# Side-chain replacements in a minibinder against RicR

The target was the copper-sensing transcriptional repressor RicR from Mycobacterium tuberculosis.

Target sequence: TAAHGYTQQKDNYAKRLRRVEGQVRGIARMIEEDKYCIDVLTQISAVTSALRSVALNLLDEHLSHCVTRAVAEGGPGADGKLAEASAAIARLVRS

Starting binder: DAKFKNELAELLVKNLARLVKVGKAKGGLTPQEIEFIRDTAELIKTNIPDFDTSELEEILKSLQ

In silico complex, binder last:
Amino acid sequence: TAAHGYTQQKDNYAKRLRRVEGQVRGIARMIEEDKYCIDVLTQISAVTSALRSVALNLLDEHLSHCVTRAVAEGGPGADGKLAEASAAIARLVRS
Amino acid sequence: DAKFKNELAELLVKNLARLVKVGKAKGGLTPQEIEFIRDTAELIKTNIPDFDTSELEEILKSLQ
Repeated sequence: TAAHGYTQQKDNYAKRLRRVEGQVRGIARMIEEDKYCIDVLTQISAVTSALRSVALNLLDEHLSHCVTRAVAEGGPGADGKLAEASAAIARLVRS
Repeated sequence: DAKFKNELAELLVKNLARLVKVGKAKGGLTPQEIEFIRDTAELIKTNIPDFDTSELEEILKSLQ
């Protein structure tokens, strides 16, 4: 397939996100079972950390790909990819 | 979360350093690549004030 910045690790990302999906369902069950709120908050923190780790890995892989293409190919297409990366970076840094 | 932002900053600096290294090996950085580096550096300095910017400053100096 045409290379996106994260294609080579697609299965890894999908597996990690399916695990997060299960964790979120577990948190919902904890609430239904009236579990102690601090325990729920602990699990929410774990889910948040897992999602942030995936986001950082996705960005790192994408930026590495963009750097390689920009240097190897250059031109308006590469410039467009840098602009998209800048916007994504700004959103994450300001989040 | 400060931990997340510091990890993000480290990741960004790593990629900026690589962009400079590869760009110089190919004969120089384009204006757009220089702009990307400067803009990213500004975002880090503005939004992640506790981050150690020593390597980032070295990268910026290398552009001139």

All structures and binding effects here were computed, and confirming them would take experiments.

## Trial 1: L8V+L11I+R18K

In the first helix of the starting binder, the initial reference, Leu8 touched target Leu56, Leu92 and Val93, and Leu11 touched target Leu56, Leu59 and Asp60. Binder Arg18 hydrogen-bonded to target Thr68 and the Ser64 backbone.

With these replacements, recognition was predicted to deteriorate. Ile11 kept its partners, but Val8 reached only Leu92, and Lys18 traded the hydrogen bonds for contact with target Val67. The shorter valine probably underfilled a hydrophobic patch.

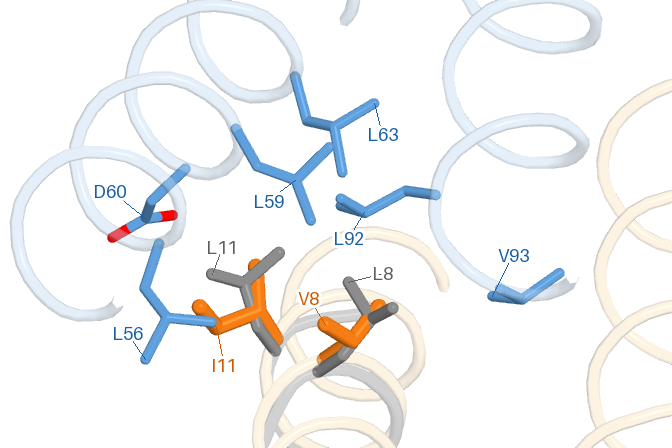
L11I and L8V near target Leu56, Leu92 and Val93, with old side chains gray, new ones orange and target residues blue. Here and below, any dashes link polar atoms that lie close in one sampled model; the discussion ignores those that don't recur across predictions.

## Trial 2: K14R+D39E

Binder Lys14 formed a salt bridge with target Asp60, while Asp39, in the second helix, had no steady partner.

The predicted effect on binding was slightly positive, and this design became the reference. Arg14 kept the bridge and Glu39 hydrogen-bonded to target Ser86, although binder Arg18 lost its hydrogen bonds. Glutamate's extra reach may have helped.

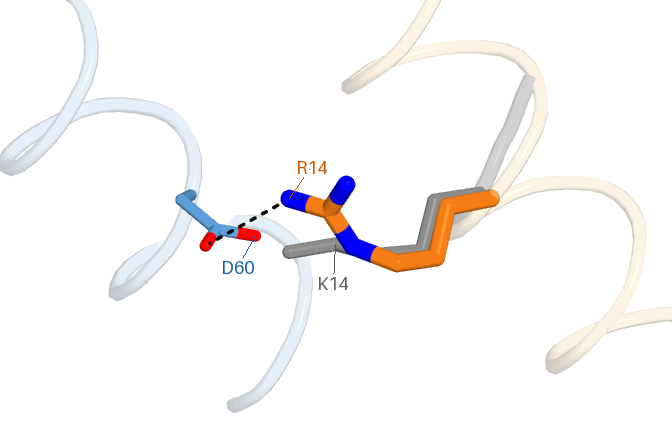
K14R beside target Asp60.

## Trial 3: L19I+T40I

Binder Leu19 rested against target Val67, and Thr40 against target Ile89.

The pair was modelled as about binding-neutral and was not kept. Ile19 still met Val67 and Ile40 added target Ser86, but binder Leu43 lost target Ile89 and Val93, perhaps cancelling any benefit.

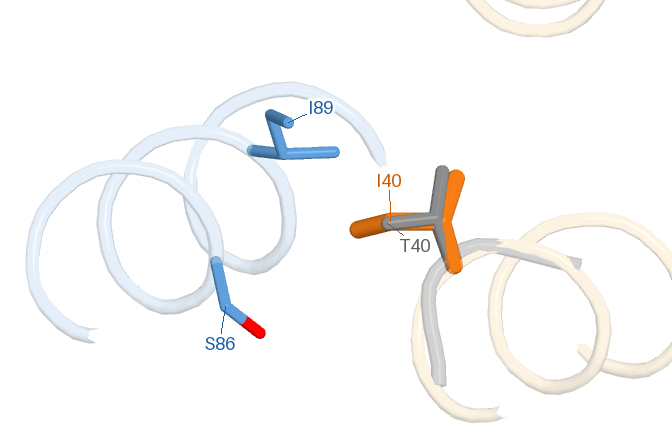
T40I beside target Ser86 and Ile89.

## Trial 4: L19Y+Q32K

Binder Leu19 lay against target Val67, and Gln32, early in the second helix, against target Asp79.

After these replacements, the complex was predicted to hold much as before, so the reference stayed. The larger Tyr19 added target Ala70 and Leu82, while Lys32 touched Asp79 without forming a salt bridge. Loss of the bridge from binder Arg14 to target Asp60 may have offset the added packing.

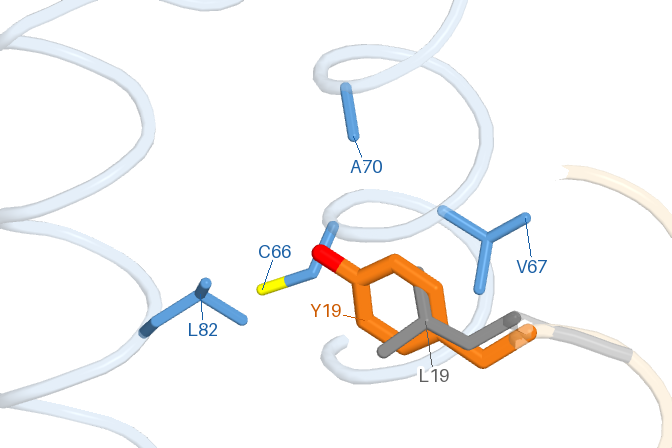
L19Y among target Val67, Ala70 and Leu82.

## Trial 5: V13T+N47E

Binder Val13 had no lasting target contact, and Asn47, at the end of the second helix, touched target Val93.

Recognition was expected to continue essentially unaltered, and neither replacement was kept. Thr13 stayed out of the interface. Glu47 gained a salt bridge with target Arg94, possibly balanced by loss of the hydrogen bond from binder Glu39 to target Ser86.

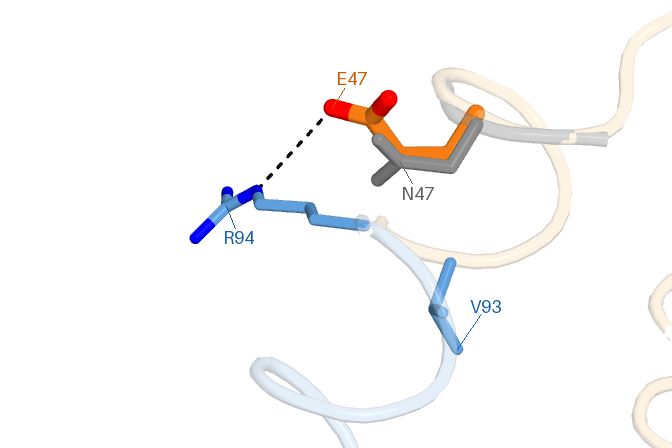
N47E beside target Val93 and Arg94.

## Trial 6: K5N+R18K

Binder Lys5 hydrogen-bonded to the backbone of target Val93, and Arg18 now leaned on target Val67.

The computed effect on binding was roughly neutral, leaving the reference in place. Asn5 only grazed Val93, while Lys18 maintained the Val67 contact. This suggested that the backbone hydrogen bond was dispensable.

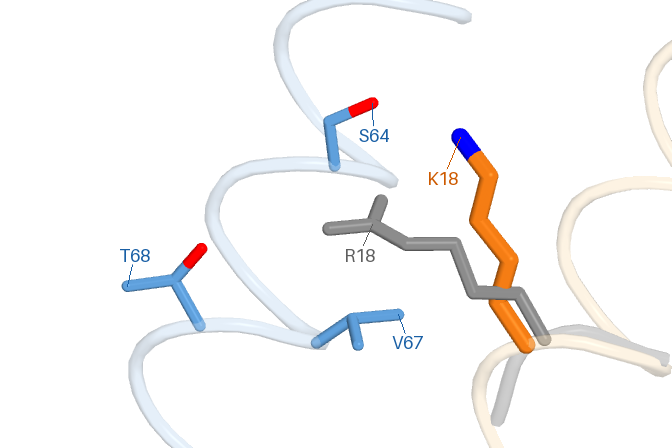
R18K near target Ser64, Val67 and Thr68.

## Trial 7: N15R+R18W+F36M

Binder Asn15 hydrogen-bonded to target Asp60 and touched Leu63, and binder Arg18 met target Val67. From the second helix, Phe36 covered target Leu82, Ala85, Ser86 and Ile89.

The combination was a predicted loss for binding and was discarded. Arg15 formed a salt bridge with Asp60 as binder Arg14 lost its own, and Trp18 lay on target Ser64 and Val67. Met36 retained only Leu82. Losing the ring's broad coverage was a plausible cause, though it was not tested alone.

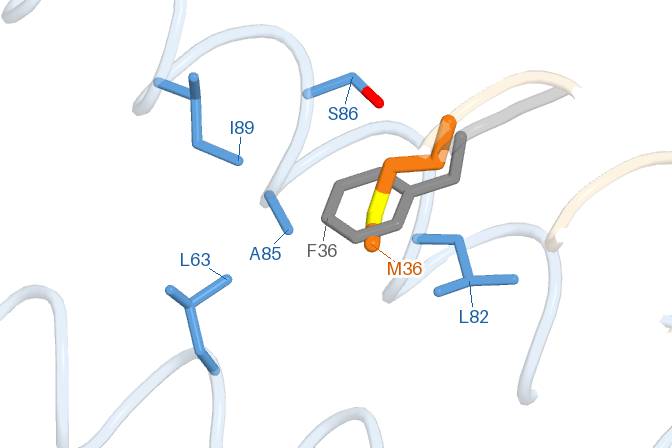
F36M near target Leu82, Ala85, Ser86 and Ile89.

## Trial 8: D1S+L11I+R18A

At the binder's N-terminus, Asp1 formed a salt bridge with target Arg52. Leu11 contacted target Leu56, Leu59 and Asp60, and Arg18 contacted target Val67.

Owing to these replacements, the complex was predicted to strengthen, and it became the reference. Ser1 merely brushed Arg52, Ile11 kept Leu56 and Asp60, and Ala18 still reached Val67. Binder Val22 picked up target Ala70, but the contacts did not readily explain the gain. The presence of L11I here did point toward L8V as the liability in trial 1.

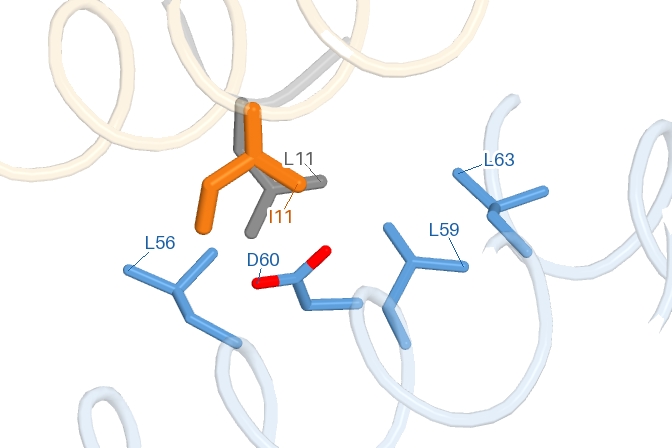
L11I among target Leu56, Leu59, Asp60 and Leu63.

## Trial 9: F4Q+I48E

Binder Phe4 lay across target Arg52 and Leu56, while Ile48, in a loop, skimmed target Val93.

With both replacements made, recognition was predicted to deteriorate sharply, and the reference stood. Gln4 hydrogen-bonded to target Ser49 and still touched Arg52, but left Leu56. Glu48 found no steady partner, and binder Lys5 and Leu43 lost their hold on Val93. The new hydrogen bonding apparently could not repay the lost hydrophobic packing.

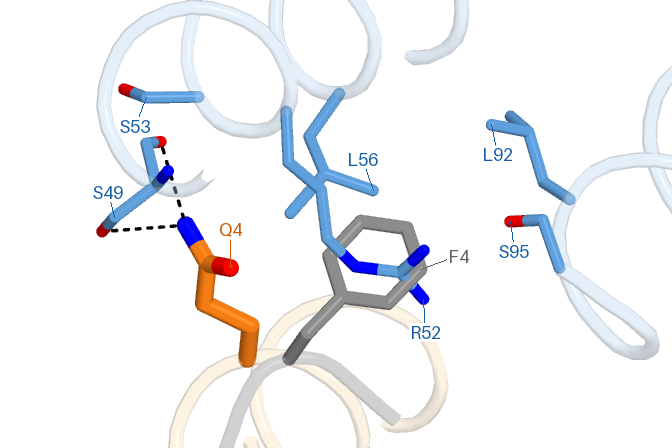
F4Q near target Ser49, Arg52 and Leu56.

## Trial 10: N15F+A18K

Binder Asn15 hydrogen-bonded to target Asp60 and touched Leu63. One helical turn along, binder Ala18 met target Val67.

The predicted effect on binding was positive, and both replacements entered the reference. Phe15 spanned Leu63 and Val67, and Lys18 rested on target Thr68. Binder Leu19 shifted to target Val71, and Val22 to target Ala72. Burying a ring against nonpolar side chains was probably worth more than the hydrogen bond it displaced.

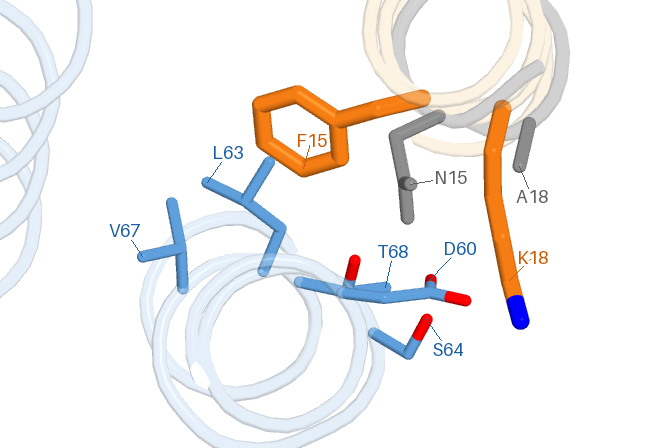
N15F and A18K near target Asp60, Leu63, Val67 and Thr68.

## Trial 11: F15N+N47E

Binder Phe15 covered target Leu63 and Val67, and Asn47 touched target Val93.

The pair was a computed loss for binding and was dropped. Asn15 hydrogen-bonded to target Asp60 and the Ser64 backbone but missed Val67, while Glu47 again bridged to target Arg94. Since N47E had been part of a neutral pair in trial 5, removal of the ring was the likelier cause.

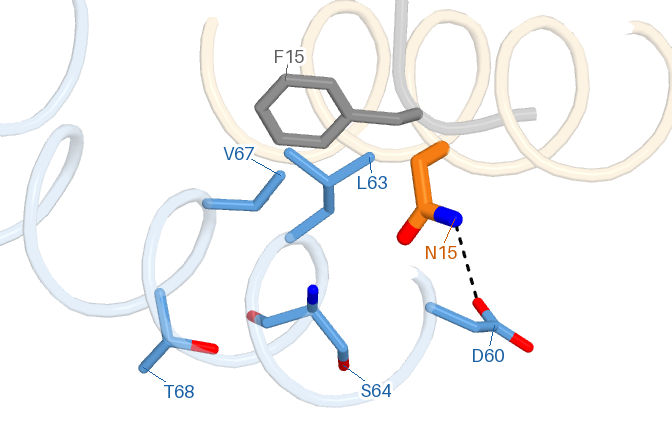
F15N near target Asp60, Leu63, Ser64 and Val67.

## Trial 12: F15N+G23A

Binder Phe15, on target Leu63 and Val67, was replaced this time alongside Gly23, which had no stable target contact.

Owing to these replacements, the modelled complex weakened, and the reference was retained. Ala23 scarcely reached target Val71, and Asn15 again exchanged Val67 packing for a hydrogen bond to target Asp60. A similar result with a different companion replacement reinforced the case for phenylalanine.

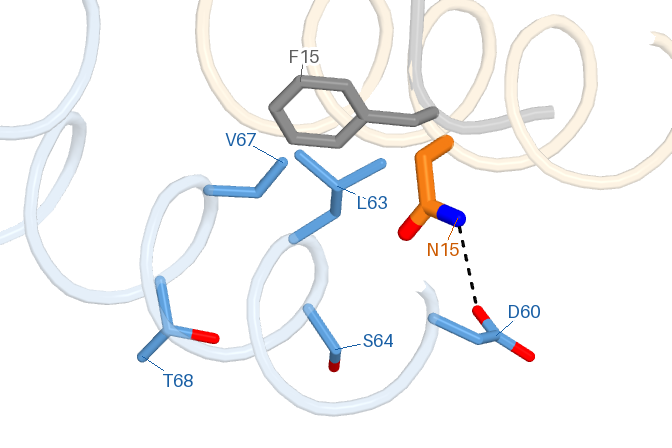
F15N with target Asp60, Leu63 and Val67.

## Trial 13: F4R+V22K

Near opposite ends of the binder's first helix, Phe4 contacted target Arg52 and Leu56, and Val22 contacted target Val71 and Ala72.

Recognition was expected to deteriorate greatly, so neither replacement was kept. The binder could not be placed reliably, leaving no contacts to interpret. Both replacements put charge at largely nonpolar sites, and Arg4 may also have been repelled by target Arg52.

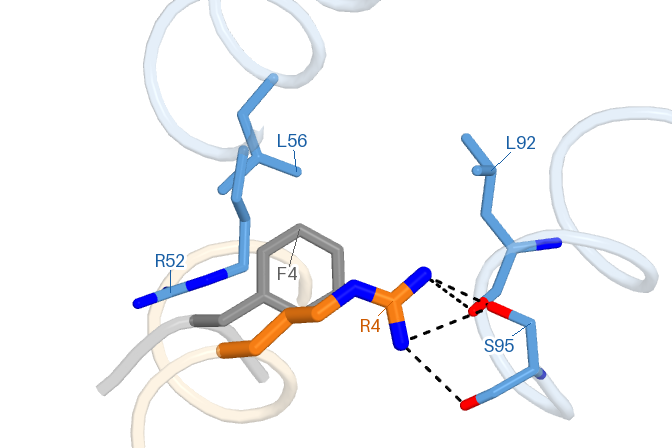
F4R with target Arg52, Leu56 and Leu92.

## Trial 14: E7W+E33V

Binder Glu7 lay against target Leu56, and Glu33, in the second helix, against target Val71.

The predicted effect on binding was negative, and the reference was unchanged. Trp7 added target Ser53, but Val33 made only glancing contact with target Val71 and Leu82, and binder Gln32 lost target Asp79. Valine's short reach or low helix propensity may have contributed.

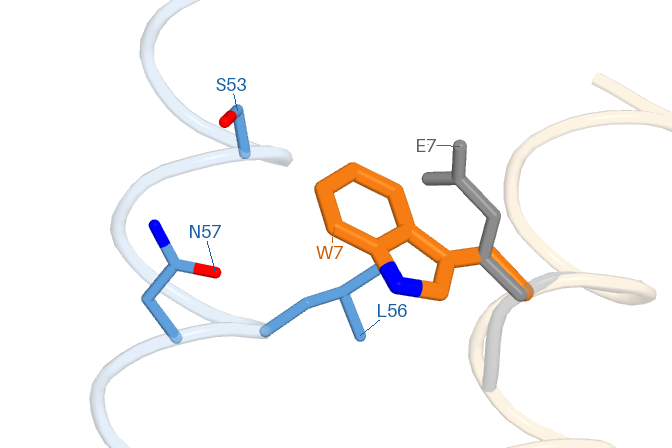
E7W near target Ser53, Leu56 and Asn57.

## Trial 15: F15L+K26L

Binder Phe15 sat on target Leu63 and Val67, while Lys26 hydrogen-bonded to the backbone of target Val71.

The pair was a large predicted loss for binding and was set aside. No dependable arrangement of the complex emerged, so contacts could not explain the result. Leucine offers less surface than phenylalanine and lacks lysine's hydrogen-bonding amine, and either difference could have mattered.

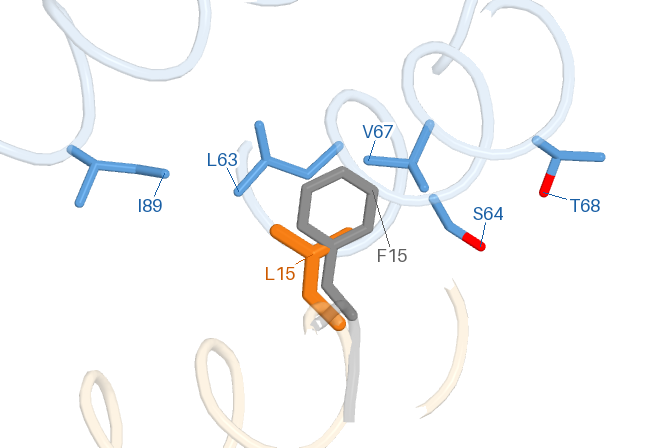
F15L with target Leu63, Val67 and Ile89.

## The resulting design

The best design came from trial 10 and carried D1S+L11I+K14R+N15F+R18K+D39E relative to the start. It was predicted to bind far better than the starting binder, with a confidently modelled interface.

Final binder: SAKFKNELAEILVRFLAKLVKVGKAKGGLTPQEIEFIRETAELIKTNIPDFDTSELEEILKSLQ

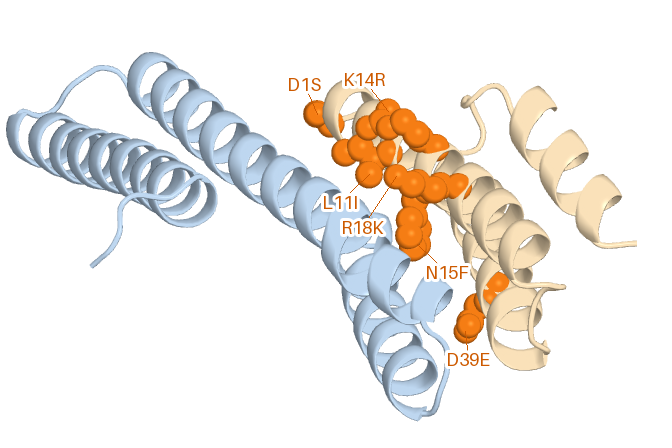
The whole final complex, with the target pale blue, the binder pale orange and side chains that differ from the start as orange spheres.

## What RicR wants from a binder

The predictions favored broad hydrophobic coverage of the target's helices. Binder Phe4 covered target Arg52 and Leu56, Phe15 covered target Leu63 and Val67, and Phe36 covered the target patch from Leu82 to Ile89. Aliphatic side chains completed the surface, with Leu8 on target Leu56, Leu92 and Val93, Ile11 on target Leu56, and Leu19 and Val22 around target Val71.

Polar contacts accompanied this core, notably from binder Arg14 to target Asp60 and from Lys26 to the backbone of target Val71. Binder positions 5, 18, 19, 32, 40 and 47 appeared more tolerant of change.

The predictions disfavored designs that removed an interface phenylalanine, shortened Leu8, put charge at position 22, or made Glu7 and Glu33 hydrophobic. Because replacements always came in groups, these individual preferences remained inferences. Overall, the models favored preserving nonpolar packing over trading it for new hydrogen bonds or salt bridges.